# Side-chain replacements in a minibinder against CheW

The target was the bacterial chemotaxis protein CheW.

Target sequence: MTDSRLISFHVGDCDFAVPLSEIREIVAAVSVTPVPDGRLPLEGLMVYRGGQALPVFSLLGALGRDSESGGSLIVVSELGPAFVGFRVEGIGGVVDGVQGDRLDEYHGELKGRAGAIEGTFESGDRSMIVLSLSAVFQEVVR

Starting binder sequence: MKSLEELIREIIREARKYSDLEDRAKALRRIFERNFGYFKDQGLKDRGALFPALAIIVMAVLN

Predicted starting complex, target first:
């Protein structure tokens, strides 16, 4: 049985859908310390869960677009030995029944590498961009 | 007492001195070990999470 539940996020004018299995939790963006010599997509470092260092990245910046620092939420993912945060503006909801091999090809302006954007699907009157956060992370550290 | 920004700046400055990845890792480990007390004072008290996060930051800044 394949259970590929997604959760959607609003960032700028984009709607993203990310596998629920890639998300540890979603927290408020609190006291994100800018990194000297840092540039987008790296936004800074945050204290997470009362003592854990959390690097924070702009999700849109990682996909090649400048993003505003106005988002108030951080999507936390466990990536290898570290936790990593991605700043988002809002949560859309849980999306069921989406299969990776049934996605439309992405033709938009974001410059994701081959593995980061898996495709798109329509949900109501919205087009959802399906992402892998682990693949997005690989793009920001390369 | 050093601020978190100052600590990160020192780590980046030292890592930038080396181009070889193994040398950068050694330098980063040395600075991490010497400064963990200061990071802890800034609320970053989980030692196991700190070094990987600093490594990620260094990679993101220098690459």
């Amino acid at each position: 049985m394949t259970d590929s539940r997604l959760i959607s996020f609003h960032v700028g004018d984009c709607d993203f859908a990310v596998p629920l299995s890639e998300i540890r939790e979603i927290v408020a963006a609190v006291s994100v310390t800018p990194v000297p010599d840092g540039r987008l997509p790296l936004e800074g470092l945050m204290v997470y869960r009362g003592g854990q260092a959390l690097p924070v990245f702009s999700l849109l910046g990682a996909l090649g677009r400048d993003s505003e620092s106005g988002g108030s939420l951080i999507v936390v993912s466990e990536l290898g030995p570290a936790f990593v945060g991605f700043r988002v503006e809002g949560i859309g909801g849980v999306v069921d029944g989406v299969q990776g091999d049934r996605l439309d090809e992405y033709h938009g302006e974001l410059k994701g590498r081959a593995g980061a954007i898996e495709g798109t699907f329509e949900s109501g009157d919205r087009s959802m961009i399906v992402l892998s956060l682990s693949a997005v992370f690989q793009e920001v550290v390369r | 007492m050093k601020s978190l920004e100052e600590l990160i700046r020192e780590i980046i400055r030292e890592a930038r001195k080396y181009s070889d990845l193994e040398d950068r890792a050694k330098a980063l480990r040395r600075i991490f070990e010497r400064n963990f007390g200061y990071f802890k004072d800034q609320g970053l008290k989980d030692r196991g999470a700190l070094f990987p996060a600093l490594a990620i930051i260094v990679m993101a800044v220098l690459n």

All structures and binding outcomes described here were computed, and only experiments could confirm them.

## E5L + L50I

The design E5L + L50I underperformed the starting binder in silico, leaving that binder as the incumbent. In helix 1, binder position 5 moved from target P36 to V35, while in helix 3, position 50 gave up a marginal contact with target A53. Binder I57 gained target P55, but L4, I8 and D46 lost their packing on target T33, L45 and Q52, respectively, which may have outweighed the gain.

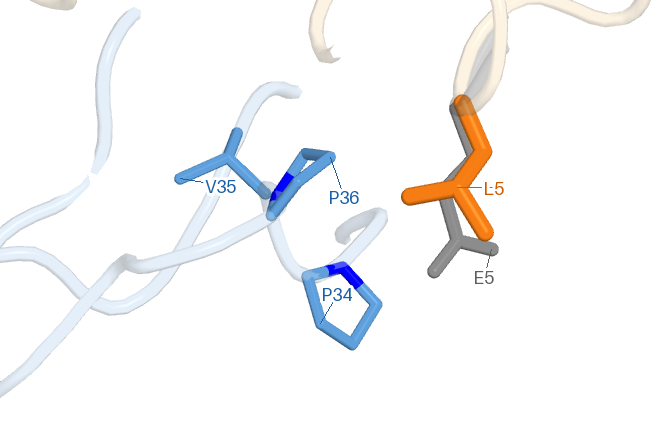
E5L is shown beside target P34, V35 and P36, with the old side chain gray, the new one orange and target residues blue. The close-ups each come from a single predicted structure, whose polar contacts are dashed; the discussion ignores those that don't recur across predictions.

## L44V + P52E

L44V + P52E outperformed the incumbent in silico, and both replacements were carried forward. The shorter valine in the binder's loop kept target V47 but released target A53, which binder L50 now met. In helix 3, glutamate lay against target P81 and A82, as proline had. Binder A53 gained target L54 and I57 gained target L42, although some packing on target L45 and Q52 disappeared. Removing a proline may have let the helix settle better, but neither replacement was tested alone.

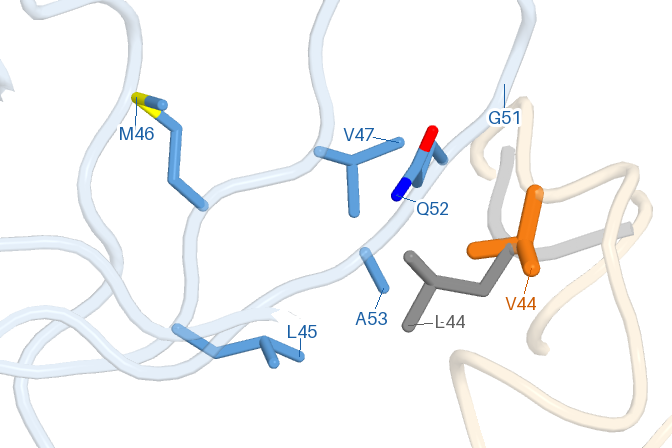
L44V is shown with target L45, M46, V47, G51, Q52 and A53.

## A53V + I57Y

A53V + I57Y underperformed the new incumbent by a wide margin in silico. In helix 3, binder A53 had rested on target L54, and I57 among target V35, L42, L45 and P55. The variant could not be placed reliably, so its contacts were unknown. A branched valine and a large aromatic ring may have overfilled this nonpolar patch.

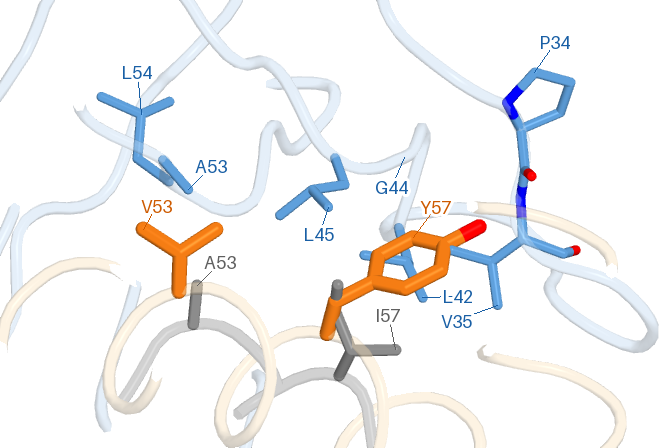
A53V + I57Y is overlaid on the incumbent's pose near target V35, L42, L45, A53 and L54.

## A49L + A53M

With A49L + A53M, the design greatly underperformed in silico. Binder A49, in helix 3, had only grazed target Q52 and A53, one turn from where binder A53 met target L54. No dependable complex emerged, possibly because longer side chains held the helix away from the target strand.

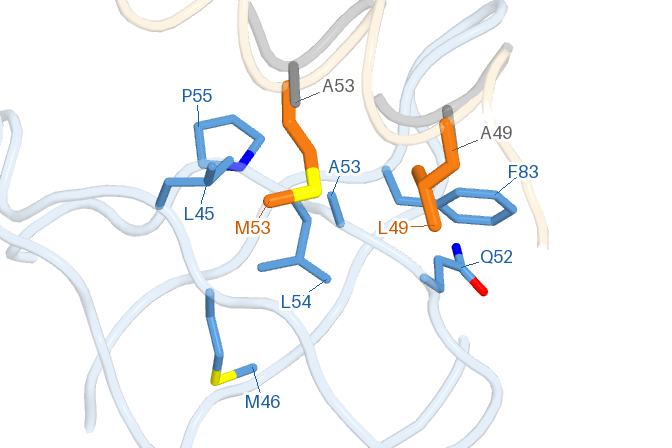
A49L + A53M is superimposed on the incumbent's pose beside target Q52, A53, L54 and F83.

## I12W + L50Y

I12W + L50Y also underperformed heavily in silico. Binder I12, in helix 1, had been at the fringe of target V35 and P36, while L50 had leaned on target A53. The variant's binding mode was uncertain, and either aromatic side chain could have needed more room than was available.

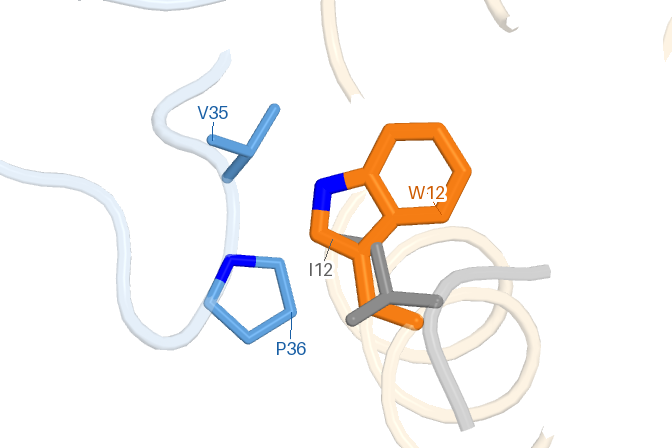
I12W is shown with target V35 and P36.

## I56M + M59Q

In silico, I56M + M59Q fell far below the incumbent. In helix 3, binder I56 had fitted against target P55, F57 and F137, and M59 had brushed target V141. The prediction gave no trustworthy arrangement. Flexible methionine may have filled the site less snugly than isoleucine, and polar glutamine may have suited its nonpolar neighbour poorly.

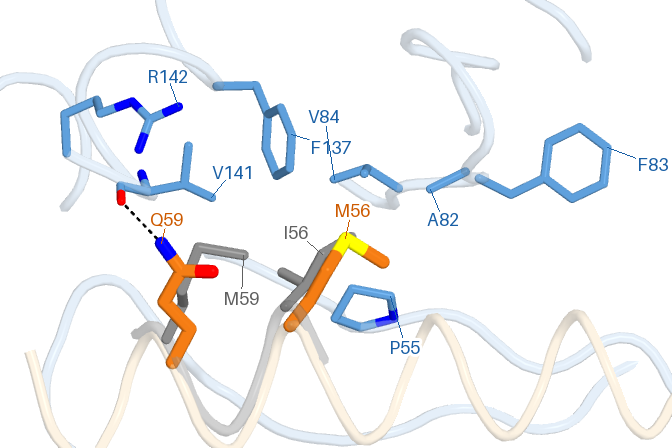
I56M + M59Q is shown near target P55, F83, F137 and V141.

## E5I + I8V

The pair E5I + I8V substantially underperformed in silico. Binder position 5 exchanged target P36 for T33, V35 and L45, and the shortened position 8 also lost P36 while keeping V35 and L45. Binder D46 and L50 gained backbone hydrogen bonds to target Q52, but K45 lost its bond to target G51 and V44 left target V47. The added nonpolar packing seemed to come at the cost of shifting the binder's loop.

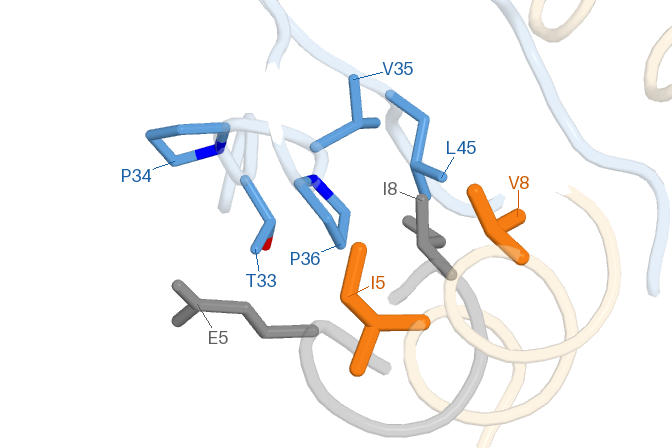
E5I + I8V is shown with target T33, P34, V35, P36 and L45.

## D46E + L50Y

D46E + L50Y underperformed the incumbent severely in silico. Binder loop residue D46 had shared a backbone hydrogen bond with target G51, and L50 had contacted target A53. The new contacts could not be established. Glutamate retains the charge and backbone groups of aspartate, so suspicion fell on tyrosine, now present in two poor designs, though never alone.

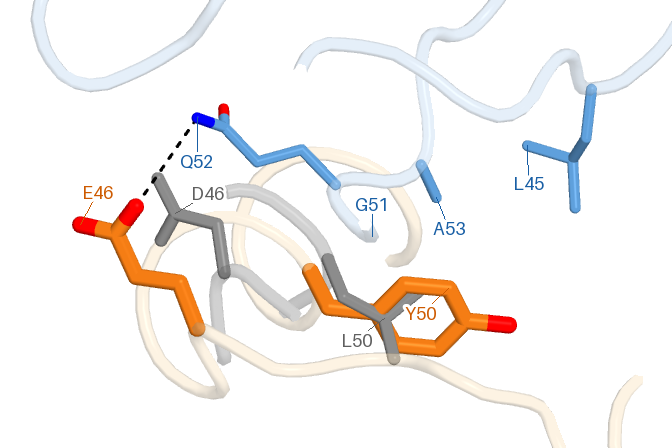
D46E + L50Y is shown with target L45, G51, Q52 and A53.

## A49M + A53K

Introducing A49M + A53K made the design underperform sharply in silico. The binder's two alanines had faced the target strand from Q52 to L54, and their successors yielded no credible placement. Lysine would have brought both length and charge against nonpolar target L54, a plausible source of the loss.

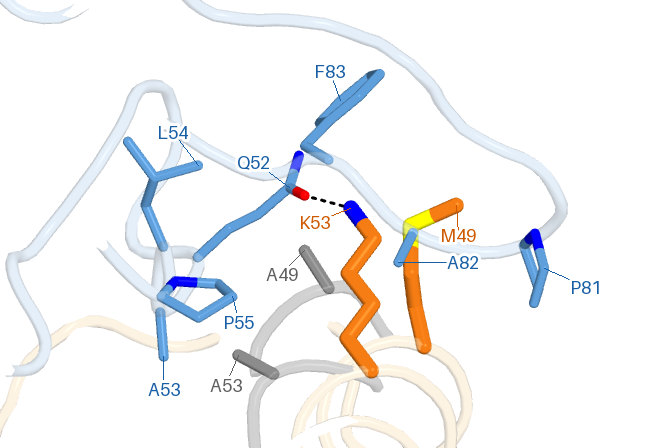
A49M + A53K is shown near target Q52, A53, L54, P55 and F83.

## E5V + R9F

E5V + R9F underperformed by a large margin in silico. Both helix 1 positions kept target P36, and binder V5 added target T33. Elsewhere, binder A53 gained target A53, while K45 and E52 lost packing on target G51 and A82, respectively. These modest shifts did not explain so large a decline.

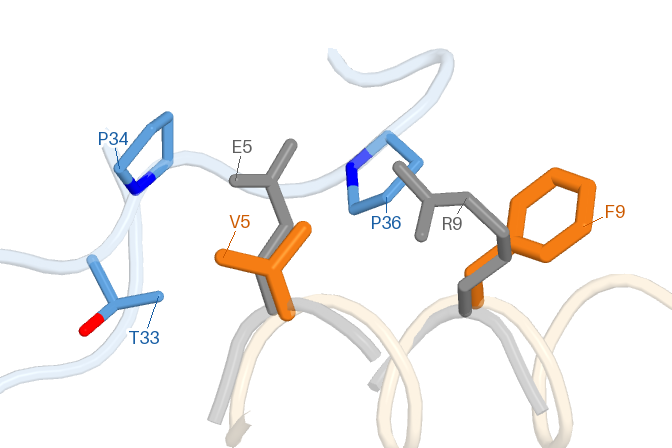
E5V + R9F is shown with target T33, P34 and P36.

## I8Q + K45E

The design carrying I8Q + K45E strongly underperformed in silico. Binder I8 had covered target V35, P36 and L45, and K45 had joined backbones with target G51 through a hydrogen bond. Without a reliable model of the complex, either the polar amide on a nonpolar patch or the loop's charge reversal remained a possible cause.

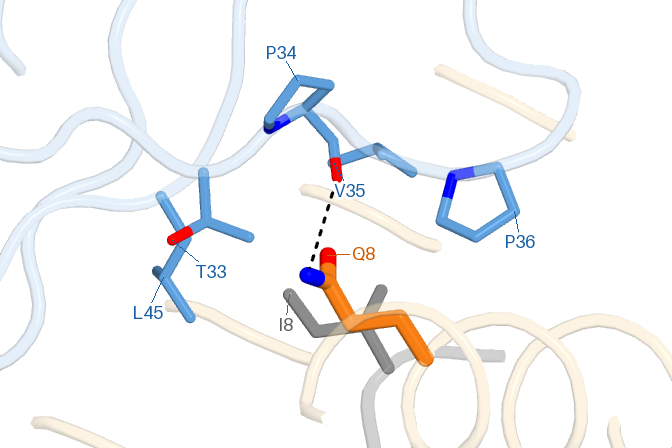
I8Q is shown with target T33, P34, V35, P36 and L45.

## A49T + A60L

A49T + A60L outperformed the incumbent in silico and took its place, with both replacements carried forward. Where alanine had scarcely reached the target, binder T49 packed against target Q52 and F83 and hydrogen-bonded to the backbone of target A53. Farther along helix 3, L60 retained target L42 and F57 and extended to V140.

Binder D46 regained target Q52, whereas I8, I56 and I57 lost target V35, F57 and P55, respectively. Threonine offers a hydroxyl to a strand backbone, and leucine adds nonpolar reach, so either or both could have produced the improvement.

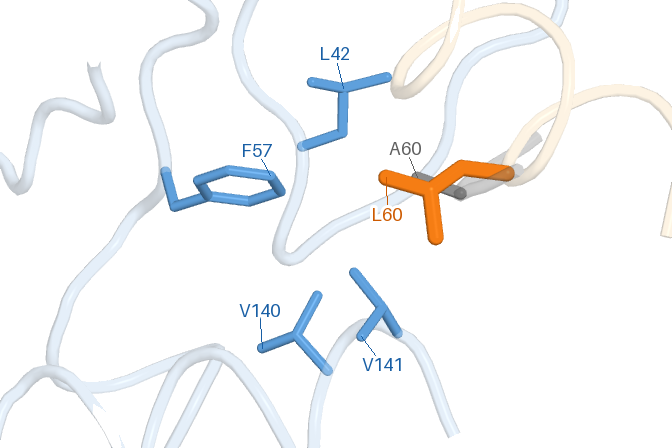
A60L is shown with target L42, F57, V140 and V141.

## E5N + I57G

Against this incumbent, E5N + I57G greatly underperformed in silico. Binder E5 had touched target P36, and I57 had filled the space between target V35, L42 and L45. No convincing bound structure was obtained. Glycine removes the side chain and tends to loosen helices, so both packing and fold may have suffered.

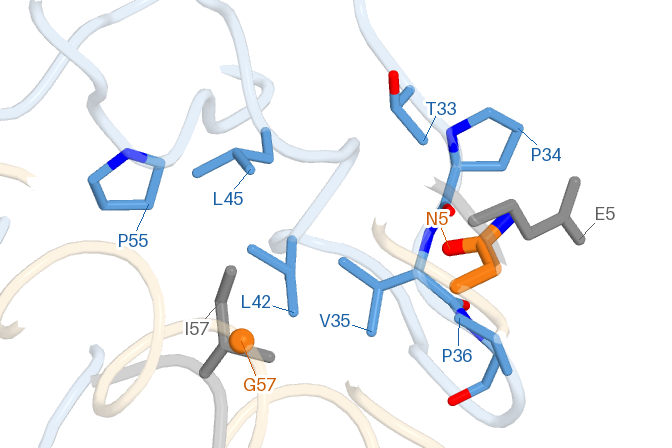
E5N + I57G is overlaid on the incumbent's pose near target V35, P36, L42 and L45.

## L4G + L60I

L4G + L60I underperformed heavily in silico. In helix 1, binder G4 retained little of leucine's contact with target T33, while I60 kept target L42 and F57 but missed V140. Although binder I8 gained target T33 and V35, target D37 lost both its salt bridge to binder R16 and its contact with V61. Isoleucine's different branching may have limited its reach, but the glycine could equally have been responsible.

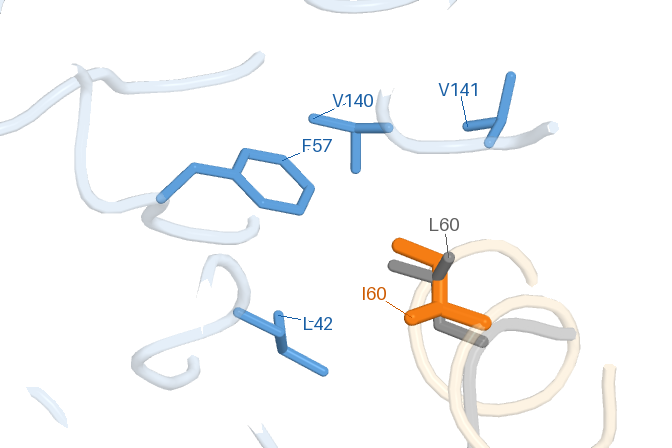
L60I is shown with target L42, F57, V140 and V141.

## K45R + I57E

The incumbent far outperformed K45R + I57E in silico. Binder K45 had bonded to target G51 through its backbone, which arginine could in principle also do. The variant's position remained unresolved, and the likelier difficulty was a carboxylate where I57 had met hydrophobic target V35, L42 and L45.

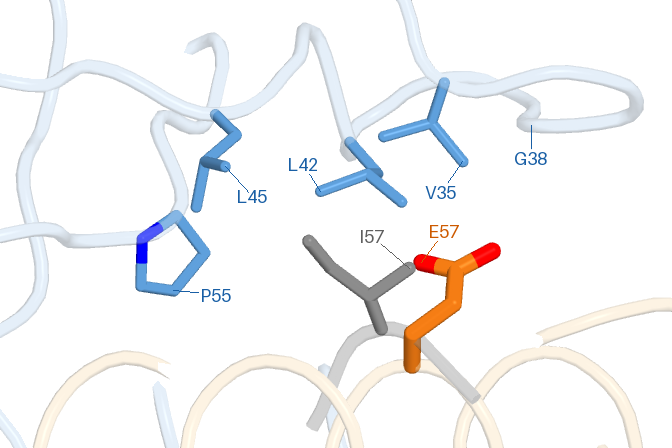
I57E is superimposed on the incumbent's pose beside target V35, L42, L45 and P55.

## D46M + I56V

D46M + I56V substantially underperformed in silico. Binder D46 had engaged target G51 and Q52, and I56 had spanned target P55 and F137. The model offered no firm view of the new contacts. Valine may have been too short, or the loop may have depended on aspartate for its shape.

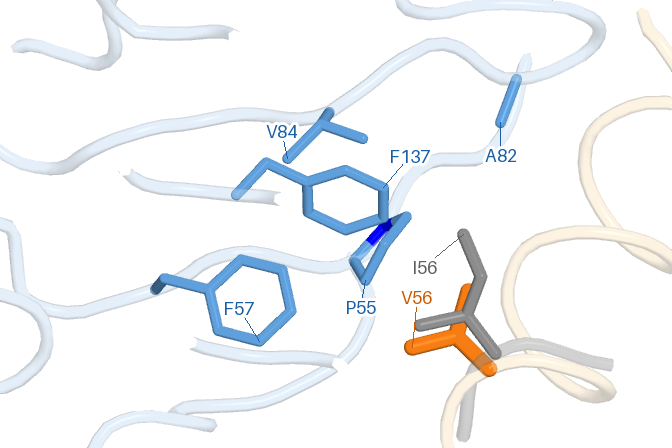
I56V is overlaid on the incumbent's pose near target P55, F57 and F137.

## R9M + I57A

With R9M + I57A, the binder underperformed severely in silico. Its R9 had lain on target P36, and I57 on target V35, L42 and L45. The variant could not be positioned with confidence. Alanine favors helices, so this result suggested that position 57 also needed nonpolar volume, although R9M may have contributed.

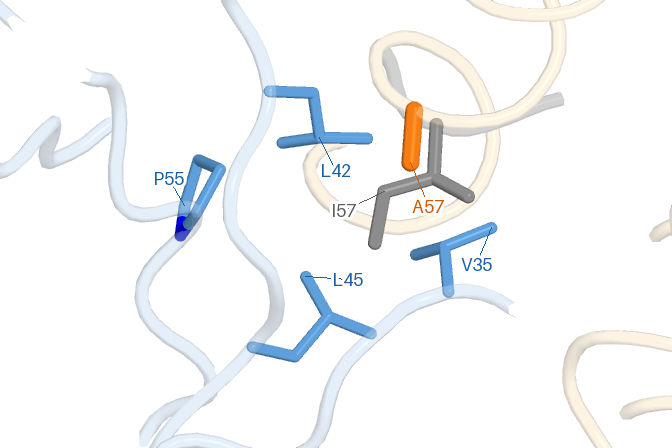
I57A is shown with target V35, L42, L45 and P55.

## E5F + V61G

In silico, E5F + V61G underperformed by a wide margin. Binder F5 kept target P36 and added P34, but G61, near the end of helix 3, lost target D37. The salt bridge from binder R16 to D37 also vanished, as it had with L4G + L60I. New packing of binder I8 on target V35 and L60 on target V141 apparently did not compensate.

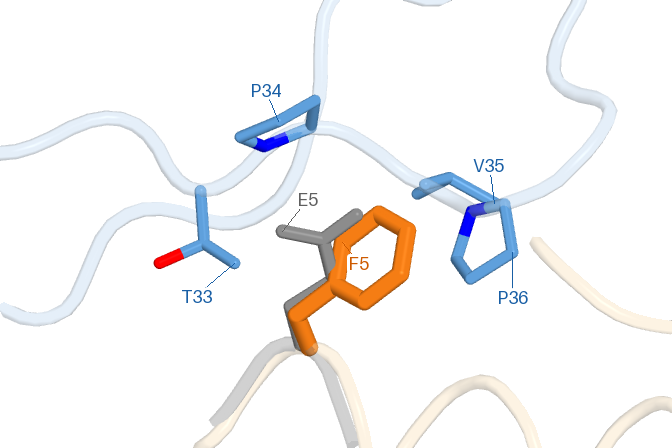
E5F is shown with target T33, P34, V35 and P36.

## R9K + A53E

R9K + A53E strongly underperformed in silico. Binder R9 had contacted target P36, and binder A53 had sat against target L54. No reliable complex was predicted. Because lysine preserved the charge at position 9, the larger, charged glutamate was the more probable cause, consistent with the other replacements at position 53.

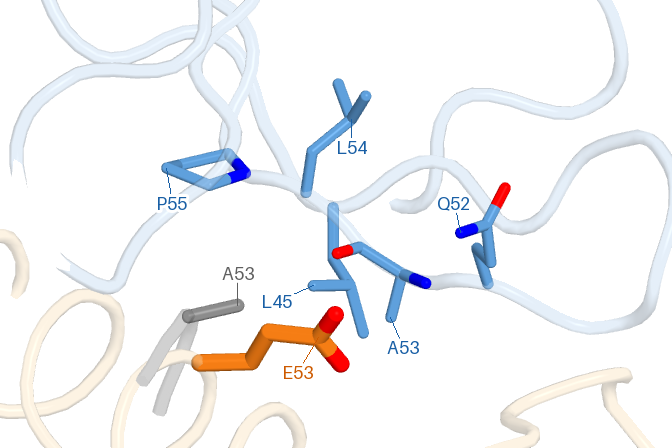
A53E is superimposed on the incumbent's pose beside target L45, Q52, A53, L54 and P55.

## The final design and the target's preferences

The best design combined L44V + P52E + A49T + A60L. It far outperformed the starting binder in silico, and its interface was predicted with confidence.

Final binder sequence: MKSLEELIREIIREARKYSDLEDRAKALRRIFERNFGYFKDQGVKDRGTLFEALAIIVMLVLN

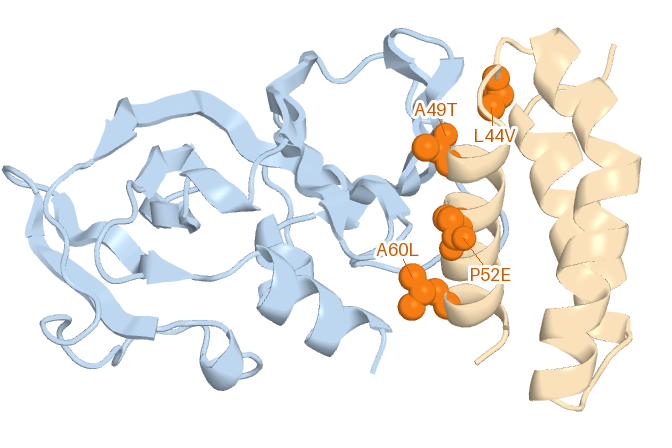
The final complex is shown with the target pale blue, the binder pale orange and side chains differing from the start as orange spheres.

The predictions favored an interface carried by binder helix 3, with side chains sized to each site. Alanine suited position 53 against target L54. Isoleucine suited position 56 against target P55 and F137, and position 57 against target V35, L42 and L45. Leucine at 60 reached target L42, F57 and V140, while threonine at 49 supplied a hydrogen bond to the target strand. Binder L50, E52 and M59 completed this face.

Around it, the predictions favored a binder loop with V44 on target V47 and the K45 and D46 backbones bonded to target G51. They also favored nonpolar L4 and I8 in helix 1, and binder R16 and V61 holding target D37.

They disfavored designs with bulk or charge at binder position 53, a small, aromatic or charged residue at 57, tyrosine at 50, or glycine at contact positions. Extra hydrophobic character at position 5 never accompanied an improvement. Since every replacement came in a pair, these preferences for individual positions remained inferences.